# Redesigning a nanobody against TsaE

The target is the tRNA threonylcarbamoyladenosine biosynthesis protein TsaE from Bacteroidales.

Target sequence: MKTEFEYTLDEIESAASEIIKAFDGRKIVRFIGEMGAGKTTMIKSLCKLLGVDEEVTSPTFAIVNEYEGAGCRVFHFDFYRVKNQQEAIDLGLADYFYSGEYVFMEWPQLVDDFMPDDVVTLTIKEIDPTKRHATVEFA

Starting nanobody, numbered sequentially along the chain: QVQLQESGGGLVQPGGSLRLSCAASGSTLEIDNAGWYRQAPGKQRELVAAIFRKGPTYYADSVKGRFTISRDNAKNTVYLQMNSLKPEDTAVYYCTAKLKGRPDPYWGQGTQVTVSS

Predicted complex (target, then binder):
Amino acid sequence: MKTEFEYTLDEIESAASEIIKAFDGRKIVRFIGEMGAGKTTMIKSLCKLLGVDEEVTSPTFAIVNEYEGAGCRVFHFDFYRVKNQQEAIDLGLADYFYSGEYVFMEWPQLVDDFMPDDVVTLTIKEIDPTKRHATVEFA
Amino acid sequence: QVQLQESGGGLVQPGGSLRLSCAASGSTLEIDNAGWYRQAPGKQRELVAAIFRKGPTYYADSVKGRFTISRDNAKNTVYLQMNSLKPEDTAVYYCTAKLKGRPDPYWGQGTQVTVSS
Repeated sequence: MKTEFEYTLDEIESAASEIIKAFDGRKIVRFIGEMGAGKTTMIKSLCKLLGVDEEVTSPTFAIVNEYEGAGCRVFHFDFYRVKNQQEAIDLGLADYFYSGEYVFMEWPQLVDDFMPDDVVTLTIKEIDPTKRHATVEFA
Repeated sequence: QVQLQESGGGLVQPGGSLRLSCAASGSTLEIDNAGWYRQAPGKQRELVAAIFRKGPTYYADSVKGRFTISRDNAKNTVYLQMNSLKPEDTAVYYCTAKLKGRPDPYWGQGTQVTVSS
């Protein structure tokens, strides 16, 4: 399944609403894109849709942040500084995948071997400073 | 309704071995990522071992070197080989797995393992 979107920053809330529908009930999401492509910005909008009231920031140093939504939780990973697969295993990644909660992963390439089949890949590309192209894919 | 079915639990003496099995019943859906949790009386459920779709494995420190998780894709079954069992391994063991094409993880009903002299 592959669904494509274009949006400007002014449209990000509307785009997030359509993107989450495209997950088709899937909760484990890889965010793919270059630095500055808008991964964290989209994650903020998705978290807002899920009822998260607190400030959502990149967990680059903490590696994972946990947020309470409306009837759910969101685990926000940033694997940018993770050195090897053993470090990811030691974080207890399996526990998060079996939690039944949302798992949003930035920079997930090191942990691709751990991904379940139902993982969603959300790819975000910058078209120009204000416009983005997003692709939602899953098996 | 799809359910995970554990088998192989029982009573064993310290130093003994057991092999737990976990299979999906009521479905042809393939087991994807899978794991074993255990819960002893009065304790929180803990992840004991996991096997990821592409082969990597995880083991809790308390069972490293004694327990081995494996899978047989032809039988759609996940195993936990438990060697050198100790009284502290006494618990209900639960299988969990994600099934291909399904978003939520599935859980078995649990199987009792009792290690007692």

All structures and binding outcomes here are predictions, and none has been checked by experiment.

## Round 1: Pro56 and Pro103

What do leucine in place of the binder's Pro56 and arginine in place of its Pro103 do to affinity? They sharply reduce predicted affinity, so the starting design remains our template, the best design so far.

Pro56 in CDR2 rests on target Phe114, and Pro103 in CDR3 lies against target Gly25 and Arg26. The variant has no reliable binding position. Proline stiffens loops, so lost shape may be the cause, but neither replacement can be blamed individually.

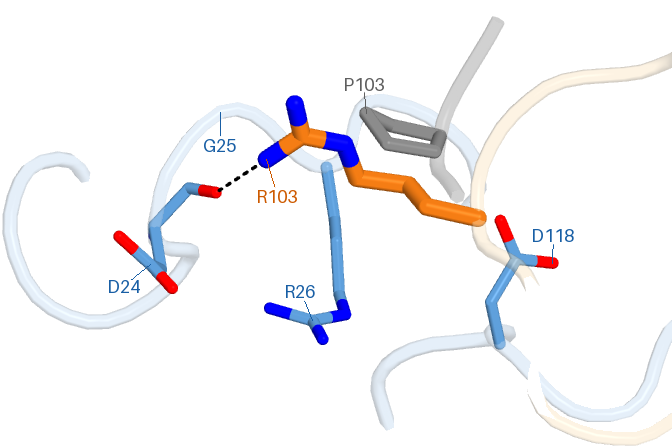
Arginine (orange) in place of binder Pro103 (gray), with target Asp24, Gly25, Arg26 and Asp118 in blue. The close-ups each come from a single predicted structure, whose polar contacts are dashed; some don't hold up in repeat predictions, and the text doesn't count them.

## Round 2: Ala34 and Phe52

Are glycine in place of Ala34 and leucine in place of Phe52 likely to make the binder stickier? No, it is predicted to be far less sticky.

In the template, Ala34 in CDR1 hydrogen-bonds through its backbone to target Tyr98, while Phe52 in CDR2 nestles against target Ala94, Phe97 and Phe114. The variant cannot be placed with confidence. Glycine may loosen the backbone, and leucine may cover the hydrophobic patch less fully.

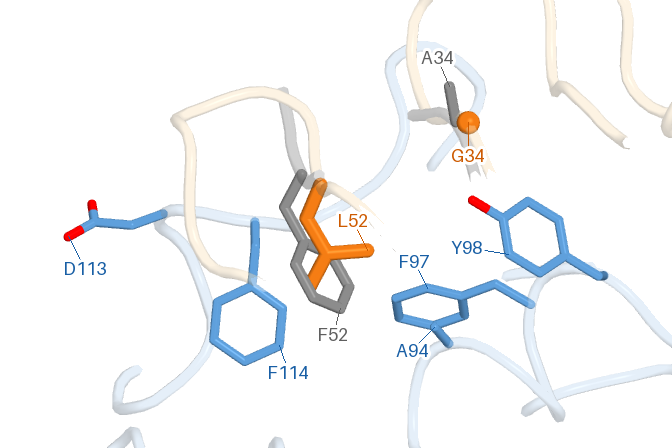
Leucine in place of binder Phe52 and glycine in place of Ala34, with target Ala94, Phe97, Tyr98 and Phe114.

## Round 3: Ala34 and Asp104

If we introduce tyrosine in place of Ala34 and glutamate in place of Asp104, should the binder improve? No, expect a steep decline.

No convincing complex emerges. Asp104 in CDR3 has no lasting target contact to lose, and glutamate keeps its charge. Suspicion therefore falls on the bulky tyrosine, which may crowd the area around target Tyr98, though it is not tested alone.

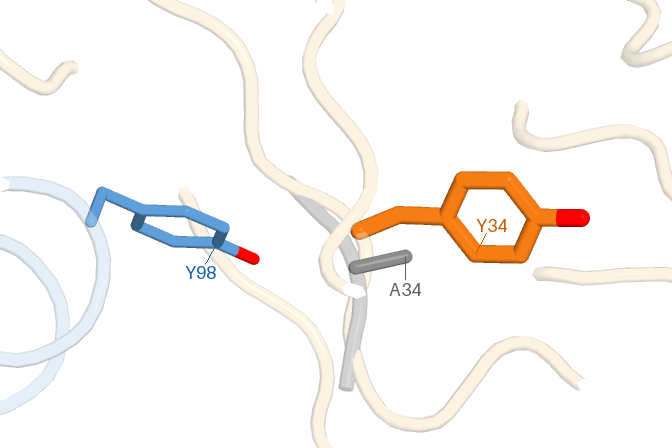
Tyrosine in place of binder Ala34, with target Tyr98.

## Round 4: Lys98

Is leucine in place of the binder's Lys98 worth pursuing? Yes, it is predicted to bind better, and this variant becomes the template.

The CDR3 lysine touches target Ile28, Tyr98 and Pro116 and forms a salt bridge with Asp118. Leucine keeps only the Tyr98 and Pro116 contacts. A compact hydrophobic side chain may suit those two rings well enough to outweigh the salt bridge.

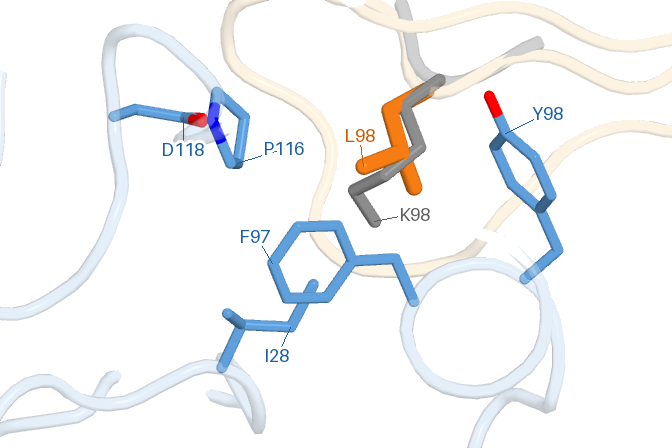
Leucine in place of binder Lys98, with target Ile28, Tyr98, Pro116 and Asp118.

## Round 5: Phe52

Is lysine in place of the binder's Phe52 a favorable change? No, it is predicted to be strongly unfavorable.

The ring that meets target Ala94, Phe97 and Phe114 gives way to a flexible, charged chain, and the binder's placement becomes uncertain. Burying a charge among these nonpolar residues is probably costly.

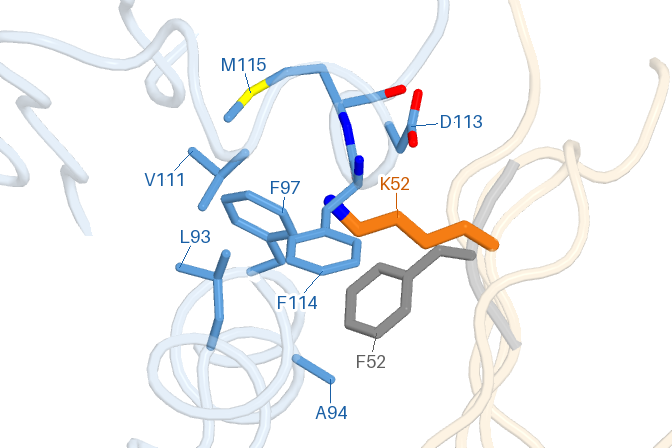
Lysine in place of binder Phe52, overlaid on the template's pose, with target Ala94, Phe97 and Phe114.

## Round 6: Gly35

Is valine in place of Gly35 likely to make the binder stickier? No, the prediction is much weaker binding.

This CDR1 glycine only grazes target Tyr98. Valine presses against it, and binder Asn33 gains a backbone hydrogen bond to the same residue. These added contacts do not explain the decline, though a branched side chain might strain a tight space.

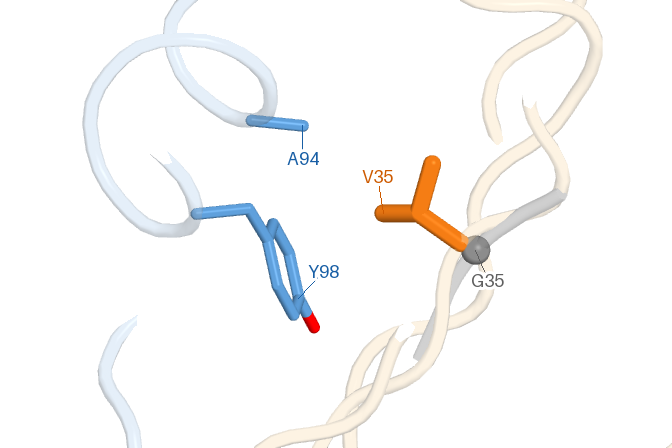
Valine in place of binder Gly35, with target Ala94 and Tyr98.

## Round 7: Phe52

With leucine in place of Phe52 as the only replacement, should we expect the binder to improve? No, expect a large decline.

Leucine still reaches target Phe114 but loses Ala94 and Phe97. Being hydrophobic is apparently not enough here: the broad, flat ring seems necessary to span the patch. This replacement could also account for much of the loss in round 2.

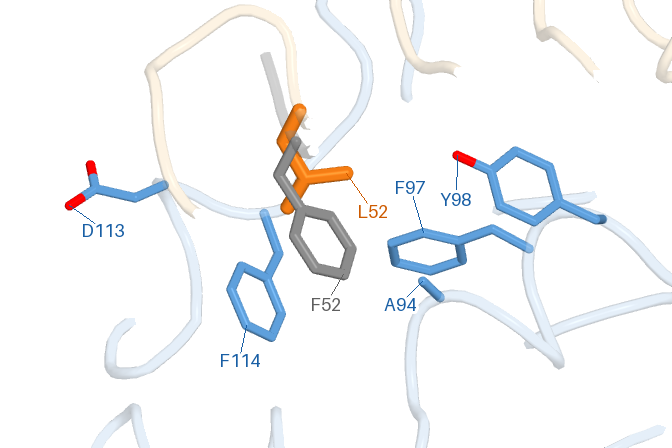
Leucine in place of binder Phe52, with target Ala94, Phe97 and Phe114.

## Round 8: Tyr58 and Lys100

Is a binder with tryptophan in place of Tyr58 and tyrosine in place of Lys100 worth pursuing? Not for binding, which is predicted to be about the same, so the template stays.

Either ring at position 58 in CDR2 leans on target Ile89. In CDR3, tyrosine keeps the lysine's contact with target Asp117 but gives up its salt bridge. That bridge may contribute little, or the two replacements may offset each other.

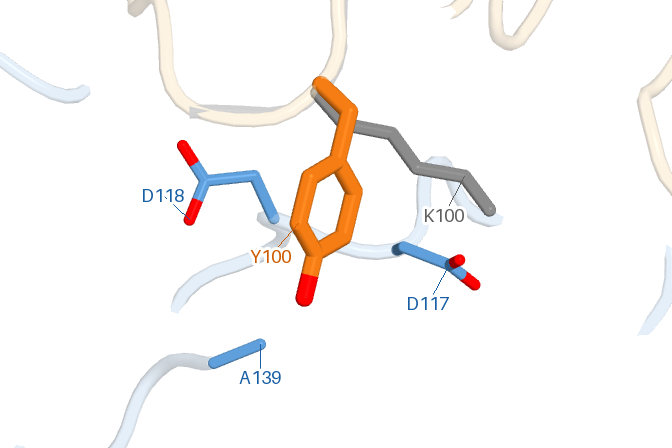
Tyrosine in place of binder Lys100, with target Asp117 and Asp118.

## Round 9: Asn33 and Tyr58

Are serine in place of the binder's Asn33 and aspartate in place of its Tyr58 a favorable pair? Yes, predicted binding improves, and both join Leu98 in the template.

Asn33 in CDR1 touches target Tyr98 and hydrogen-bonds to the backbone of target Phe114, whereas the shorter serine bonds to Tyr98. Asp58 retains the contact with target Ile89. Elsewhere, binder Lys54 gains a backbone-to-backbone hydrogen bond with target Asp113, and binder Leu47 loses touch with target Asp95. The new bonds may seat the loops better, but the credit belongs to the pair.

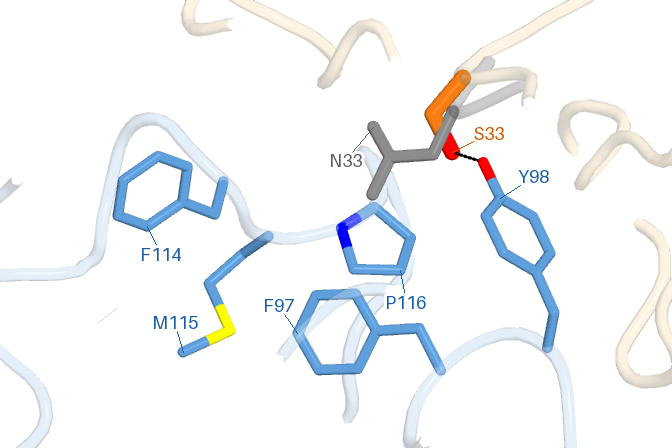
Serine in place of binder Asn33, with target Tyr98, Phe114 and Pro116.

## Round 10: Arg102 and Pro105

What do leucine in place of the binder's Arg102 and alanine in place of its Pro105 do to affinity? They are predicted to reduce it.

Both sit in CDR3. Position 102 merely brushes target Asp118 with either side chain. Pro105 meets target Tyr98 and Gly100, while alanine reaches only Tyr98. Losing proline's contact and rigidity is a plausible cause, although removing a positive charge near Asp118 could also matter.

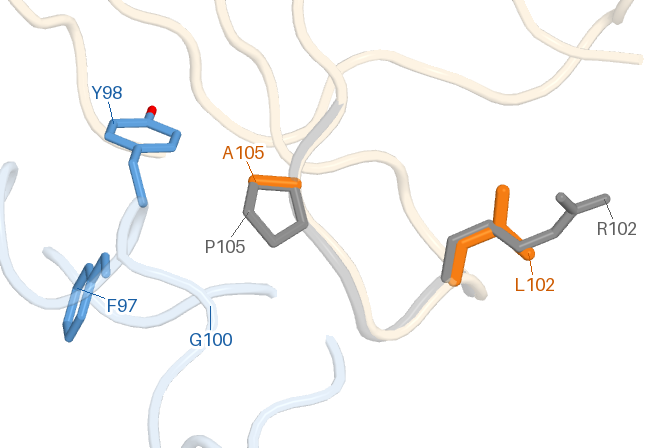
Alanine in place of binder Pro105 and leucine in place of Arg102, with target Phe97, Tyr98 and Gly100.

## Round 11: Phe52 and Arg53

Are leucine in place of Phe52 and isoleucine in place of Arg53 likely to make the binder stickier? No, it is expected to be far less sticky.

The template's Arg53 in CDR2 lies along target Met115, Pro116 and Asp117, hydrogen-bonding to the Met115 backbone. The variant has no trustworthy bound arrangement. Leucine at 52 is already damaging alone, so this says little about isoleucine.

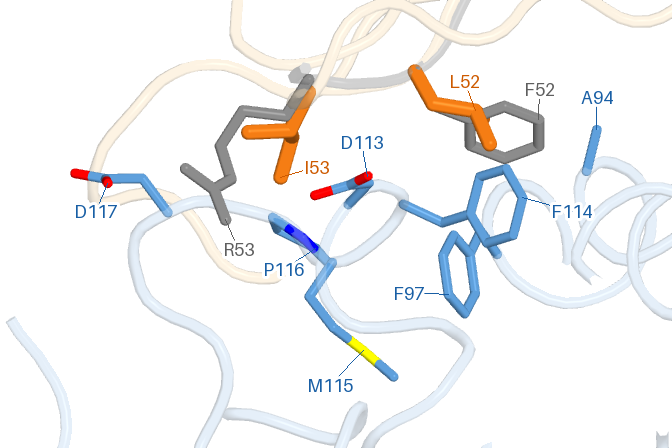
Isoleucine in place of binder Arg53 and leucine in place of Phe52, overlaid on the template's pose, with target Phe97, Phe114, Met115 and Pro116.

## Round 12: Arg53 and Leu98

If we introduce serine in place of Arg53 and arginine in place of Leu98, should the binder improve? No, expect no meaningful change, and neither is carried forward.

Ser53 keeps only the contact with target Pro116, and binder Gly101 loses its backbone hydrogen bond to target Asp118. Arg98 preserves leucine's contacts with target Tyr98 and Pro116 while adding a hydrogen bond to the backbone of target Phe97. Gains and losses may cancel. At least in this pairing, position 98 tolerates a positive charge.

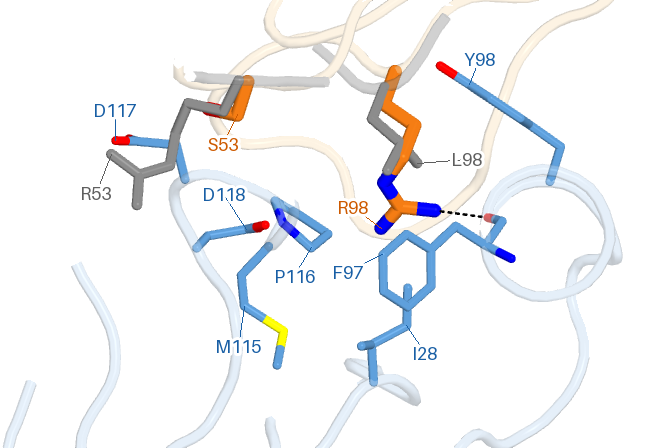
Serine in place of binder Arg53 and arginine in place of Leu98, with target Phe97, Tyr98, Met115 and Pro116.

## Round 13: Thr96

Is asparagine in place of the binder's Thr96 worth pursuing? No, it is predicted to bind much worse.

Both side chains touch target Tyr98 from CDR3. With asparagine, however, binder Ser33 loses its hydrogen bond to that tyrosine and binder Leu47 parts from target Ala94. A new salt bridge between binder Asp104 and target Lys27 does not compensate. The longer, more polar side chain may disturb the fit around Tyr98.

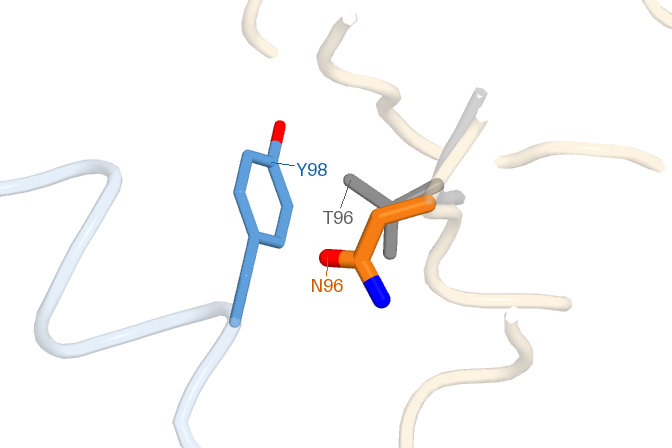
Asparagine in place of binder Thr96, with target Tyr98.

## Round 14: Phe52 and Arg53

Do lysine in place of the binder's Phe52 and tryptophan in place of its Arg53 favor binding? No, the prediction is highly unfavorable.

The pair removes both the ring on the target's hydrophobic patch and the arginine that bonds to target Met115, leaving no dependable model of the complex. Lysine alone causes a large decline in round 5, so tryptophan's share is unknown.

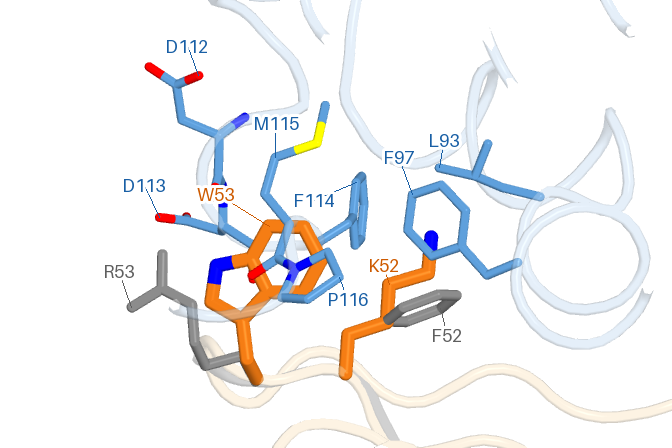
Tryptophan in place of binder Arg53 and lysine in place of Phe52, overlaid on the template's pose, with target Phe97, Phe114 and Met115.

## Round 15: Ala34 and Pro56

What do phenylalanine in place of the binder's Ala34 and tryptophan in place of its Pro56 do to affinity? Predicted affinity falls steeply.

Phe34 keeps the backbone hydrogen bond to target Tyr98. Trp56 holds on to target Phe114 but loses proline's contact with Asp113. Binder Phe52 trades target Phe114 for Met115, binder Arg53 loses its bond to Met115, and binder Leu47 leaves target Ala94. New hydrogen bonds from binder Asp32 and Gly35 do not rescue the design. One or both large rings may push the interface out of register.

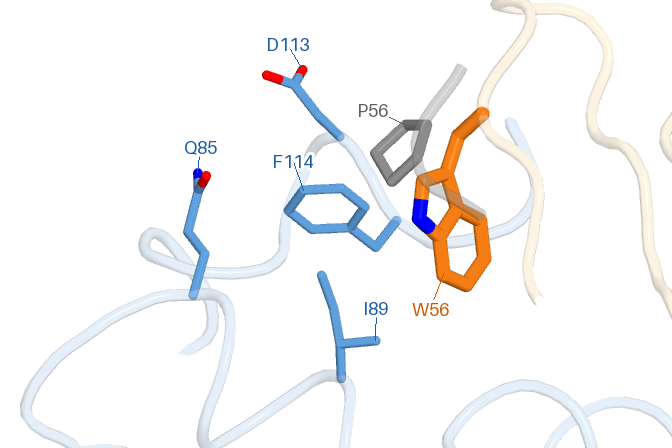
Tryptophan in place of binder Pro56, with target Gln85, Ile89, Asp113 and Phe114.

## Round 16: Leu98

Is proline in place of Leu98 likely to make the binder stickier? No, it is predicted to be much less sticky.

Proline touches target Tyr98 and Pro116, as leucine does, but binder Pro105 loses contact with target Gly100. That small difference hardly explains so large a drop. Proline restricts the backbone and lacks an amide hydrogen, so it may distort CDR3.

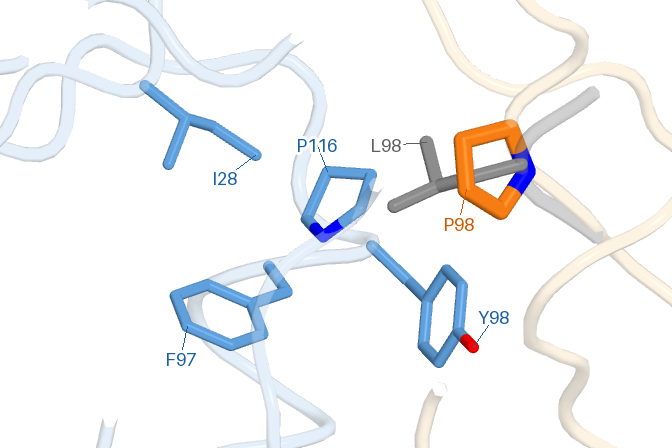
Proline in place of binder Leu98, with target Ile28, Phe97, Tyr98 and Pro116.

## What TsaE wants from a binder

The best design is the template from round 9, with serine in place of Asn33, aspartate in place of Tyr58 and leucine in place of Lys98. It is predicted to bind far better than the starting nanobody, and its interface is modelled with confidence.

Final sequence: QVQLQESGGGLVQPGGSLRLSCAASGSTLEIDSAGWYRQAPGKQRELVAAIFRKGPTDYADSVKGRFTISRDNAKNTVYLQMNSLKPEDTAVYYCTALLKGRPDPYWGQGTQVTVSS

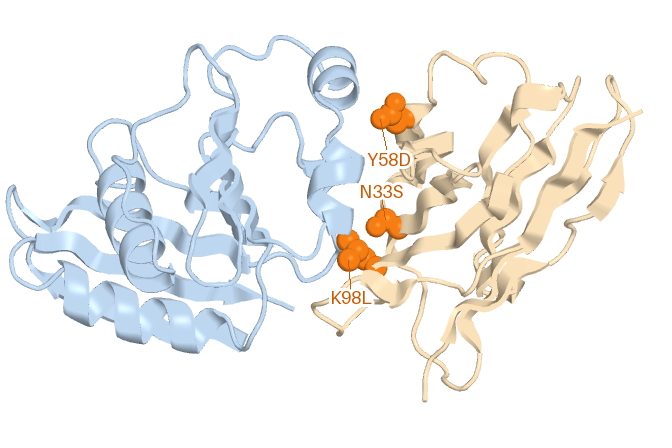
The final complex, with the target in pale blue, the binder in pale orange and the side chains that differ from the start as orange spheres.

The predictions favor a close fit around target Tyr98. That means small binder residues at 33 to 35, with hydrogen bonds from Ser33 and the Ala34 backbone, and packing from Thr96, Leu98 and Pro105. At binder position 98, leucine beats lysine and proline, while arginine is tolerated alongside Ser53.

They also favor an aromatic ring at binder position 52, where phenylalanine spans target Ala94, Phe97 and Phe114. Nearby, binder Arg53, Lys54 and Pro56 follow the target from Asp113 to Asp117. Binder positions 53, 58 and 100 appear more permissive, although that evidence comes only from paired replacements.

The predictions argue against leucine or lysine at 52, valine at 35, asparagine at 96 and proline at 98. Less directly, they discourage large rings at 34 and replacing the prolines at 56, 103 and 105. On this surface, they seem to reward a well-matched shape more than an extra salt bridge.